Client: The target is the CRISPR-associated endonuclease Cas2 from Frankiaceae: MIVLVCYDIVSDHRREDVATLLSGYGPRVQLSVFECEVRSTDELRKLKAELRDRIDTLTDQIRIYPTTETTFSERHVIGARTVEERSDYWIVR

The starting antibody Fv, numbered sequentially along each chain, is: VH: DVQLQESGPSLVKPSQTLSLTCSVTGDSITRYMWSWIRKFPGNRLEYMGYVSFDGSTKYNPSLKSRISITRDTSKNQYYLDLNSVTTEDTATYYCANFAGQYWGQGTLVTVSA VL: DIVLTQSPATLSVTPGNSVSLSCRASQSVSTNLHWYQQKSHESPRLLIKFASTLESGIPSRFSGSGSGTDFTLSINSVETEDFGMYFCQQISPSGNTFGGGTKLEIK

Consultant: Every structure and change in binding here is a computational prediction, not a measurement.

Client: What does VH F53T do?

Consultant: Phe53, in CDR-H2, rests against the target's Ile2, Glu35, Glu37 and Phe72. The predicted effect is negative. Threonine keeps only the Phe72 contact, probably because it is too small to cover the surface the ring spans.

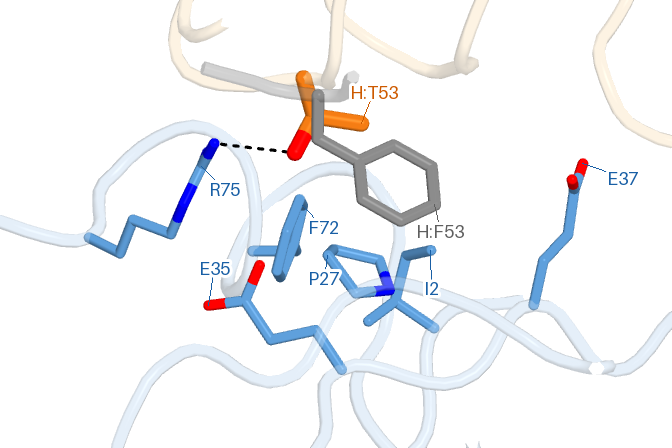
VH F53T near target Ile2, Glu35, Glu37 and Phe72, with the old side chain gray, the new one orange and target residues blue. Each close-up shows one of several predicted models, with close polar atoms joined by dashes; the text goes by what most predictions agree on, which may be fewer bonds.

Client: How about VH Q101N?

Consultant: Gln101, in CDR-H3, lies against target Arg39 and hydrogen-bonds to it. Here the predicted effect is positive, and this mutant becomes the baseline. Asparagine keeps the packing without the hydrogen bond, while VH Phe98 gains contact with target Gly24. The shorter amide may let the loop settle closer.

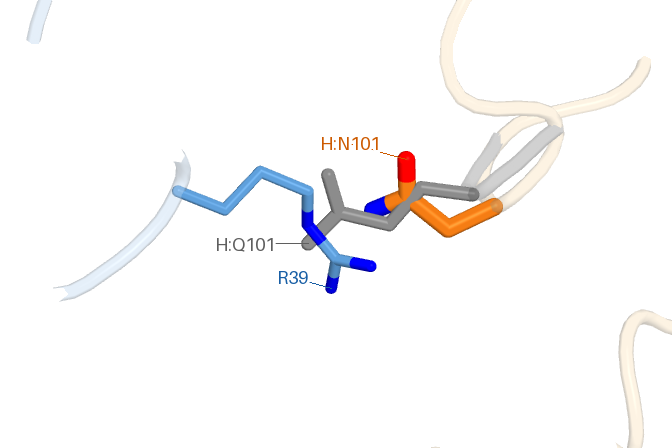
VH Q101N beside target Arg39.

Client: And VH S52L + VL P93N?

Consultant: Ser52, in CDR-H2, grazes target Pro27, and Pro93, in CDR-L3, sits on target Thr20 and Ser23. The predicted effect is strongly negative. The antibody docks differently, with Leu52 just reaching target Glu16 and Asn93 brushing target His13 and Asp17. Added bulk at 52 or the loss of proline's rigidity could be responsible.

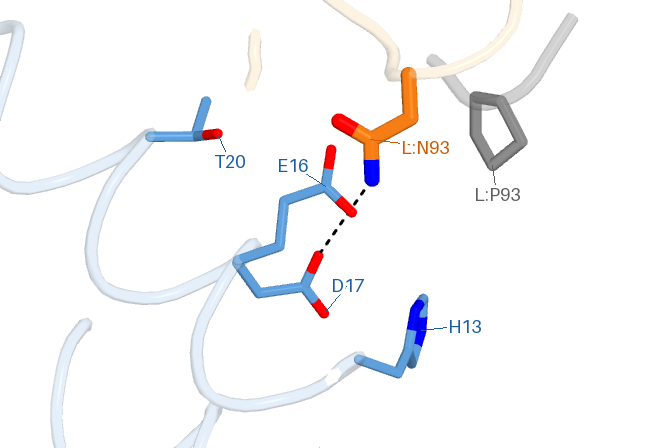
VL P93N with target His13, Glu16, Asp17 and Thr20.

Client: What happens with VL S28R + N32D?

Consultant: Both are in CDR-L1. Ser28 has no consistent contact, whereas Asn32 hydrogen-bonds to the backbone of target Thr20 and Leu21 and leans on Gly24. The pair has a large negative predicted effect. In an altered pose, Asp32 forms a salt bridge with target Arg54 and Arg28 stays free. Aspartate cannot donate hydrogen bonds to backbone carbonyls as an amide can, a plausible cause, though neither mutation is isolated.

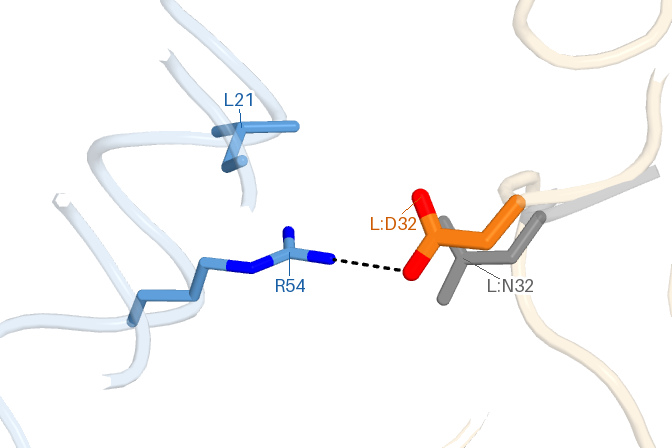
VL N32D with target Leu21 and Arg54.

Client: What about VH S52E + VL S92Y?

Consultant: VH Ser52 lightly touches target Pro27, and VL Ser92, in CDR-L3, does the same with target Ser23. The prediction is strongly negative. The binder adopts another pose, where Tyr92 hydrogen-bonds to target His13 and packs against it, Glu16 and Asp17. Glu52 ends up near target Glu16, so repulsion may add to the cost of leaving the original arrangement.

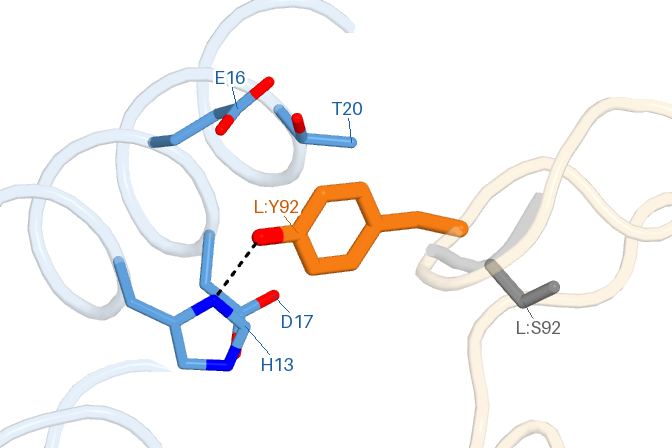
VL S92Y with target His13, Glu16, Asp17 and Thr20.

Client: How does VH N101T fare?

Consultant: The baseline's Asn101 rests on target Arg39. Replacing it has a negative predicted effect. Threonine rests there too, so the contacts do not explain the difference.

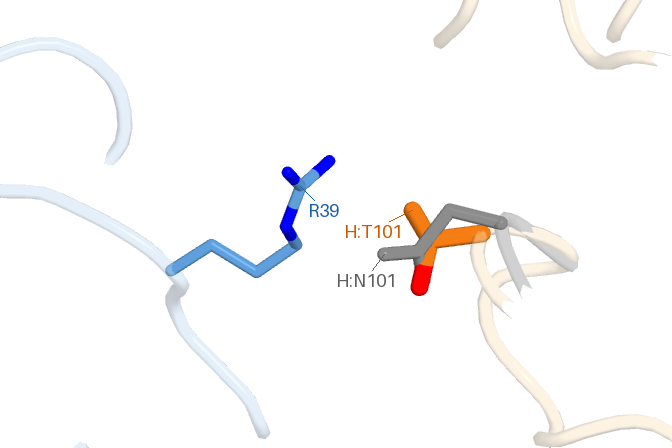
VH N101T beside target Arg39.

Client: And VH S52R alone?

Consultant: Ser52 has only that light contact with target Pro27. The predicted effect is negative, and large. Arginine forms a salt bridge with target Glu16, but the pose shifts: VH Met33 loses target Gly26, and VH Phe98 loses target Gly24 and Tyr25. Leucine, glutamate and arginine here all accompany a displaced binder, suggesting that size matters more than charge, although only arginine is tested alone.

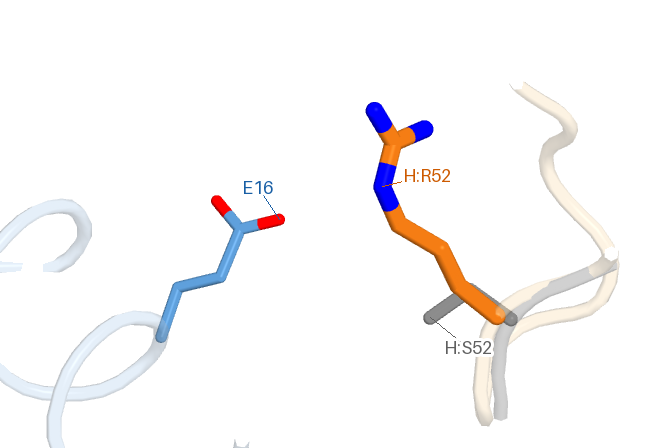
VH S52R with target Glu16.

Client: What does VH R31K change?

Consultant: Arg31, in CDR-H1, packs against target Glu69 and forms a salt bridge with it. The predicted effect is neutral, so arginine stays. Lysine makes both contacts, and either long, positive side chain seems to serve.

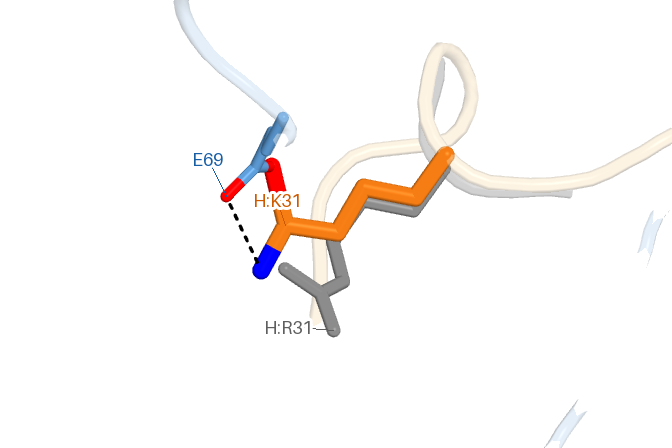
VH R31K beside target Glu69.

Client: How about VL V29F + E55L?

Consultant: Val29, in CDR-L1, skims target Thr20, and Glu55, in CDR-L2, forms a salt bridge with target Arg39. Together the mutations have a negative predicted effect. Neither new residue holds a contact, and VH Phe98 leaves target Tyr25, although VL Ser52 gains a hydrogen bond to target Lys46. Losing the partner for Arg39's charge is a likely cost, but Phe29 may contribute.

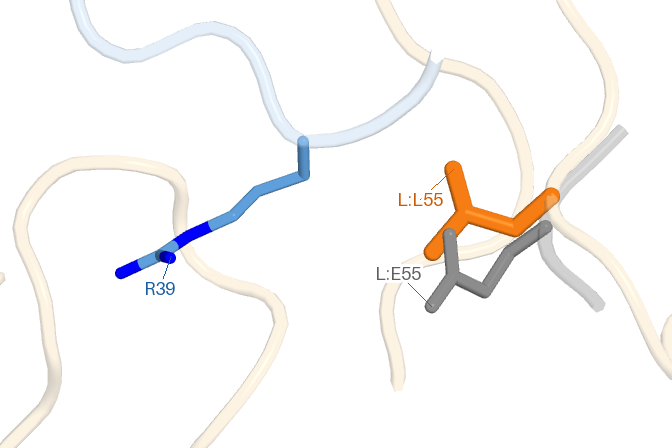
VL E55L near target Arg39.

Client: What about VL S30E?

Consultant: Ser30, in CDR-L1, hydrogen-bonds to target Arg54. The prediction is essentially unchanged, and the baseline stands. Glutamate forms a salt bridge with Arg54 and packs on target Thr20 and Leu21, but also approaches the negative target Asp17. The gains and the repulsion may cancel.

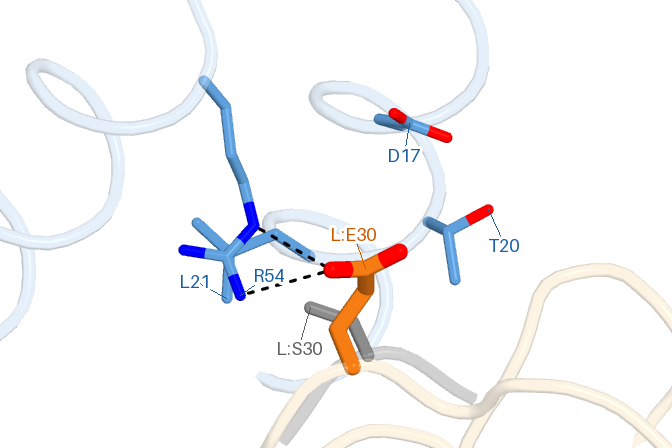
VL S30E among target Asp17, Thr20, Leu21 and Arg54.

Client: And VH M33L + VL S30L?

Consultant: Met33, in CDR-H1, lies over target Gly26 and Pro27, while Ser30 has its hydrogen bond to target Arg54. This combination has a positive predicted effect, and both mutations enter the baseline. Leu33 keeps Pro27 and makes a backbone hydrogen bond to target Glu37. Leu30 nestles against target Asp17, Thr20, Leu21 and Arg54. VL Phe50 gains target Gly24, while VL Asn32 loses it and its bond to Leu21. Leu30 may help by filling this helical surface without glutamate's repulsion, but the credit cannot be divided.

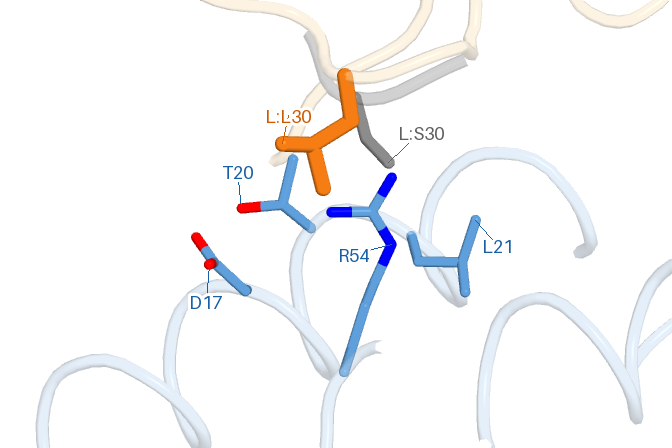
VL S30L among target Asp17, Thr20, Leu21 and Arg54.

Client: What comes of VH Y32K + VL T31R?

Consultant: Tyr32, in CDR-H1, hardly reaches target Glu37. Thr31, in CDR-L1, packs on target Glu50 and hydrogen-bonds to it. The predicted effect is about neutral, so neither is kept. Lys32 stays marginal, Arg31 retains only the packing, and VH Leu33 loses its backbone bond. Neither new charge forms a salt bridge, which may be why the nearby acids bring no benefit.

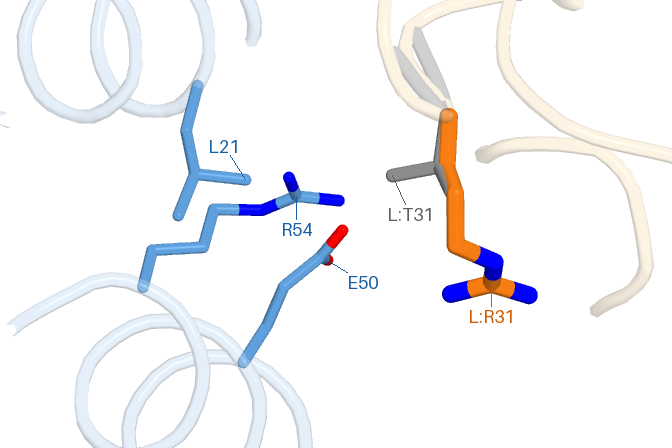
VL T31R with target Leu21, Glu50 and Arg54.

Client: And VH Y32R + Y50P?

Consultant: Tyr32 grazes target Glu37, and Tyr50, in CDR-H2, grazes target Gly26 and Pro27. The predicted effect is negligible, leaving the baseline as it is. Arg32 packs on Glu37 and forms a salt bridge, while Pro50 has no lasting contact. VL Asn32 recovers its bond to target Leu21, but VH Phe53 loses a backbone hydrogen bond to target Arg75. These changes may offset one another.

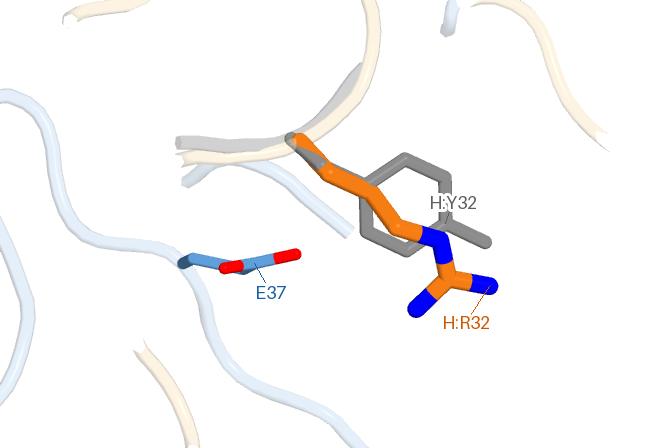
VH Y32R beside target Glu37.

Client: What does VL S92H do?

Consultant: Ser92 only brushes target Ser23. The predicted effect comes out positive, and His92 joins the baseline. Histidine lightly touches target Thr20 and Ser23. VL Asn32 regains its bond to the target Leu21 backbone, while VH Leu33 loses its bond to target Glu37. A subtle reseating could be the reason, but such light contacts do not clearly explain the gain.

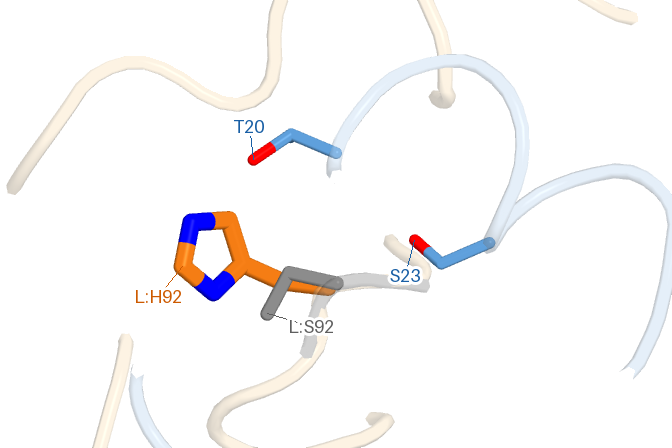
VL S92H near target Thr20 and Ser23.

Client: How about VH F53I?

Consultant: In this baseline, Phe53 covers target Ile2, Pro27, Glu35 and Phe72, with a backbone hydrogen bond to Arg75. For isoleucine, the predicted effect is negative. It keeps only Ile2 and Phe72, and VH Ser52 loses its packing on Pro27. Taken with threonine, this suggests the site needs the ring's breadth as well as its hydrophobicity.

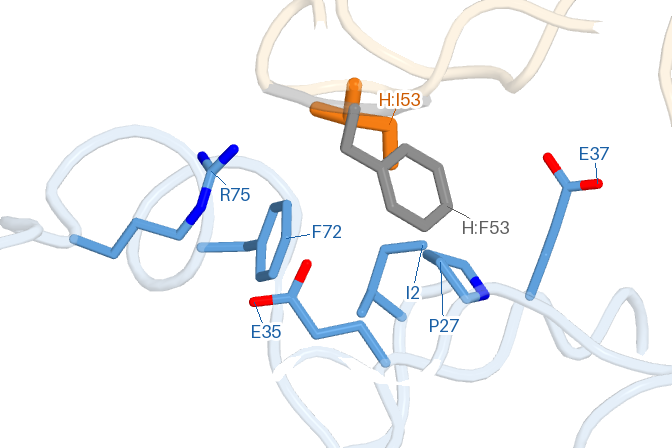
VH F53I with target Ile2, Pro27, Glu35, Glu37, Phe72 and Arg75.

Client: Which design is best overall?

Consultant: The one carrying VH M33L + Q101N and VL S30L + S92H. Its predicted effect relative to the start is strongly positive, and the interface is modelled with confidence. Its sequence is: VH: DVQLQESGPSLVKPSQTLSLTCSVTGDSITRYLWSWIRKFPGNRLEYMGYVSFDGSTKYNPSLKSRISITRDTSKNQYYLDLNSVTTEDTATYYCANFAGNYWGQGTLVTVSA VL: DIVLTQSPATLSVTPGNSVSLSCRASQSVLTNLHWYQQKSHESPRLLIKFASTLESGIPSRFSGSGSGTDFTLSINSVETEDFGMYFCQQIHPSGNTFGGGTKLEIK

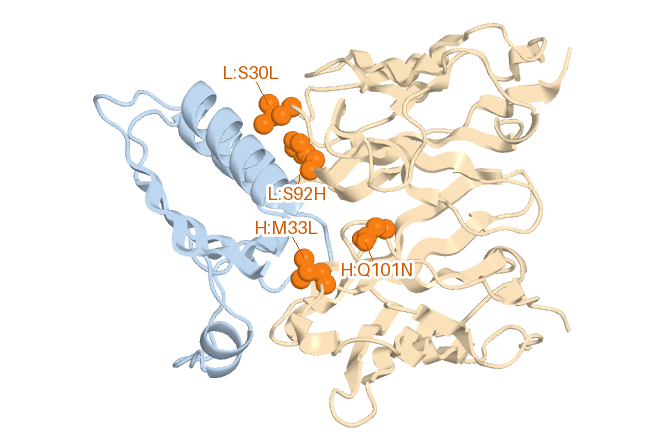
The whole final complex, with the target pale blue, the binder pale orange and side chains that differ from the start as orange spheres.

Client: What does this target want from a binder?

Consultant: The predictions favor close packing in this pose. VH 53 needs a broad aromatic ring over target Ile2, Pro27, Glu35 and Phe72, with a small residue at VH 52. VH Leu33 covers target Pro27, while VH Phe98 and VL Phe50 cover target Gly24 and Tyr25.

Along the target helix from Asp17 to Gly24, they favor leucine at VL 30, an amide at VL 32 to bond with the backbone, and histidine at VL 92, with VL Ile91 and Pro93 supplying packing. Target Arg39 is best met by asparagine at VH 101 and probably an acid at VL 55. Target Glu69 accepts arginine or lysine at VH 31. VL Thr31, Lys49 and Thr53 provide polar partners for target Glu50, Glu43 and Lys46, respectively.

They argue against shrinking VH 53, enlarging VH 52, or trading established packing and hydrogen bonds for a salt bridge. None of the mutants in which an introduced residue forms a new salt bridge is predicted to improve binding.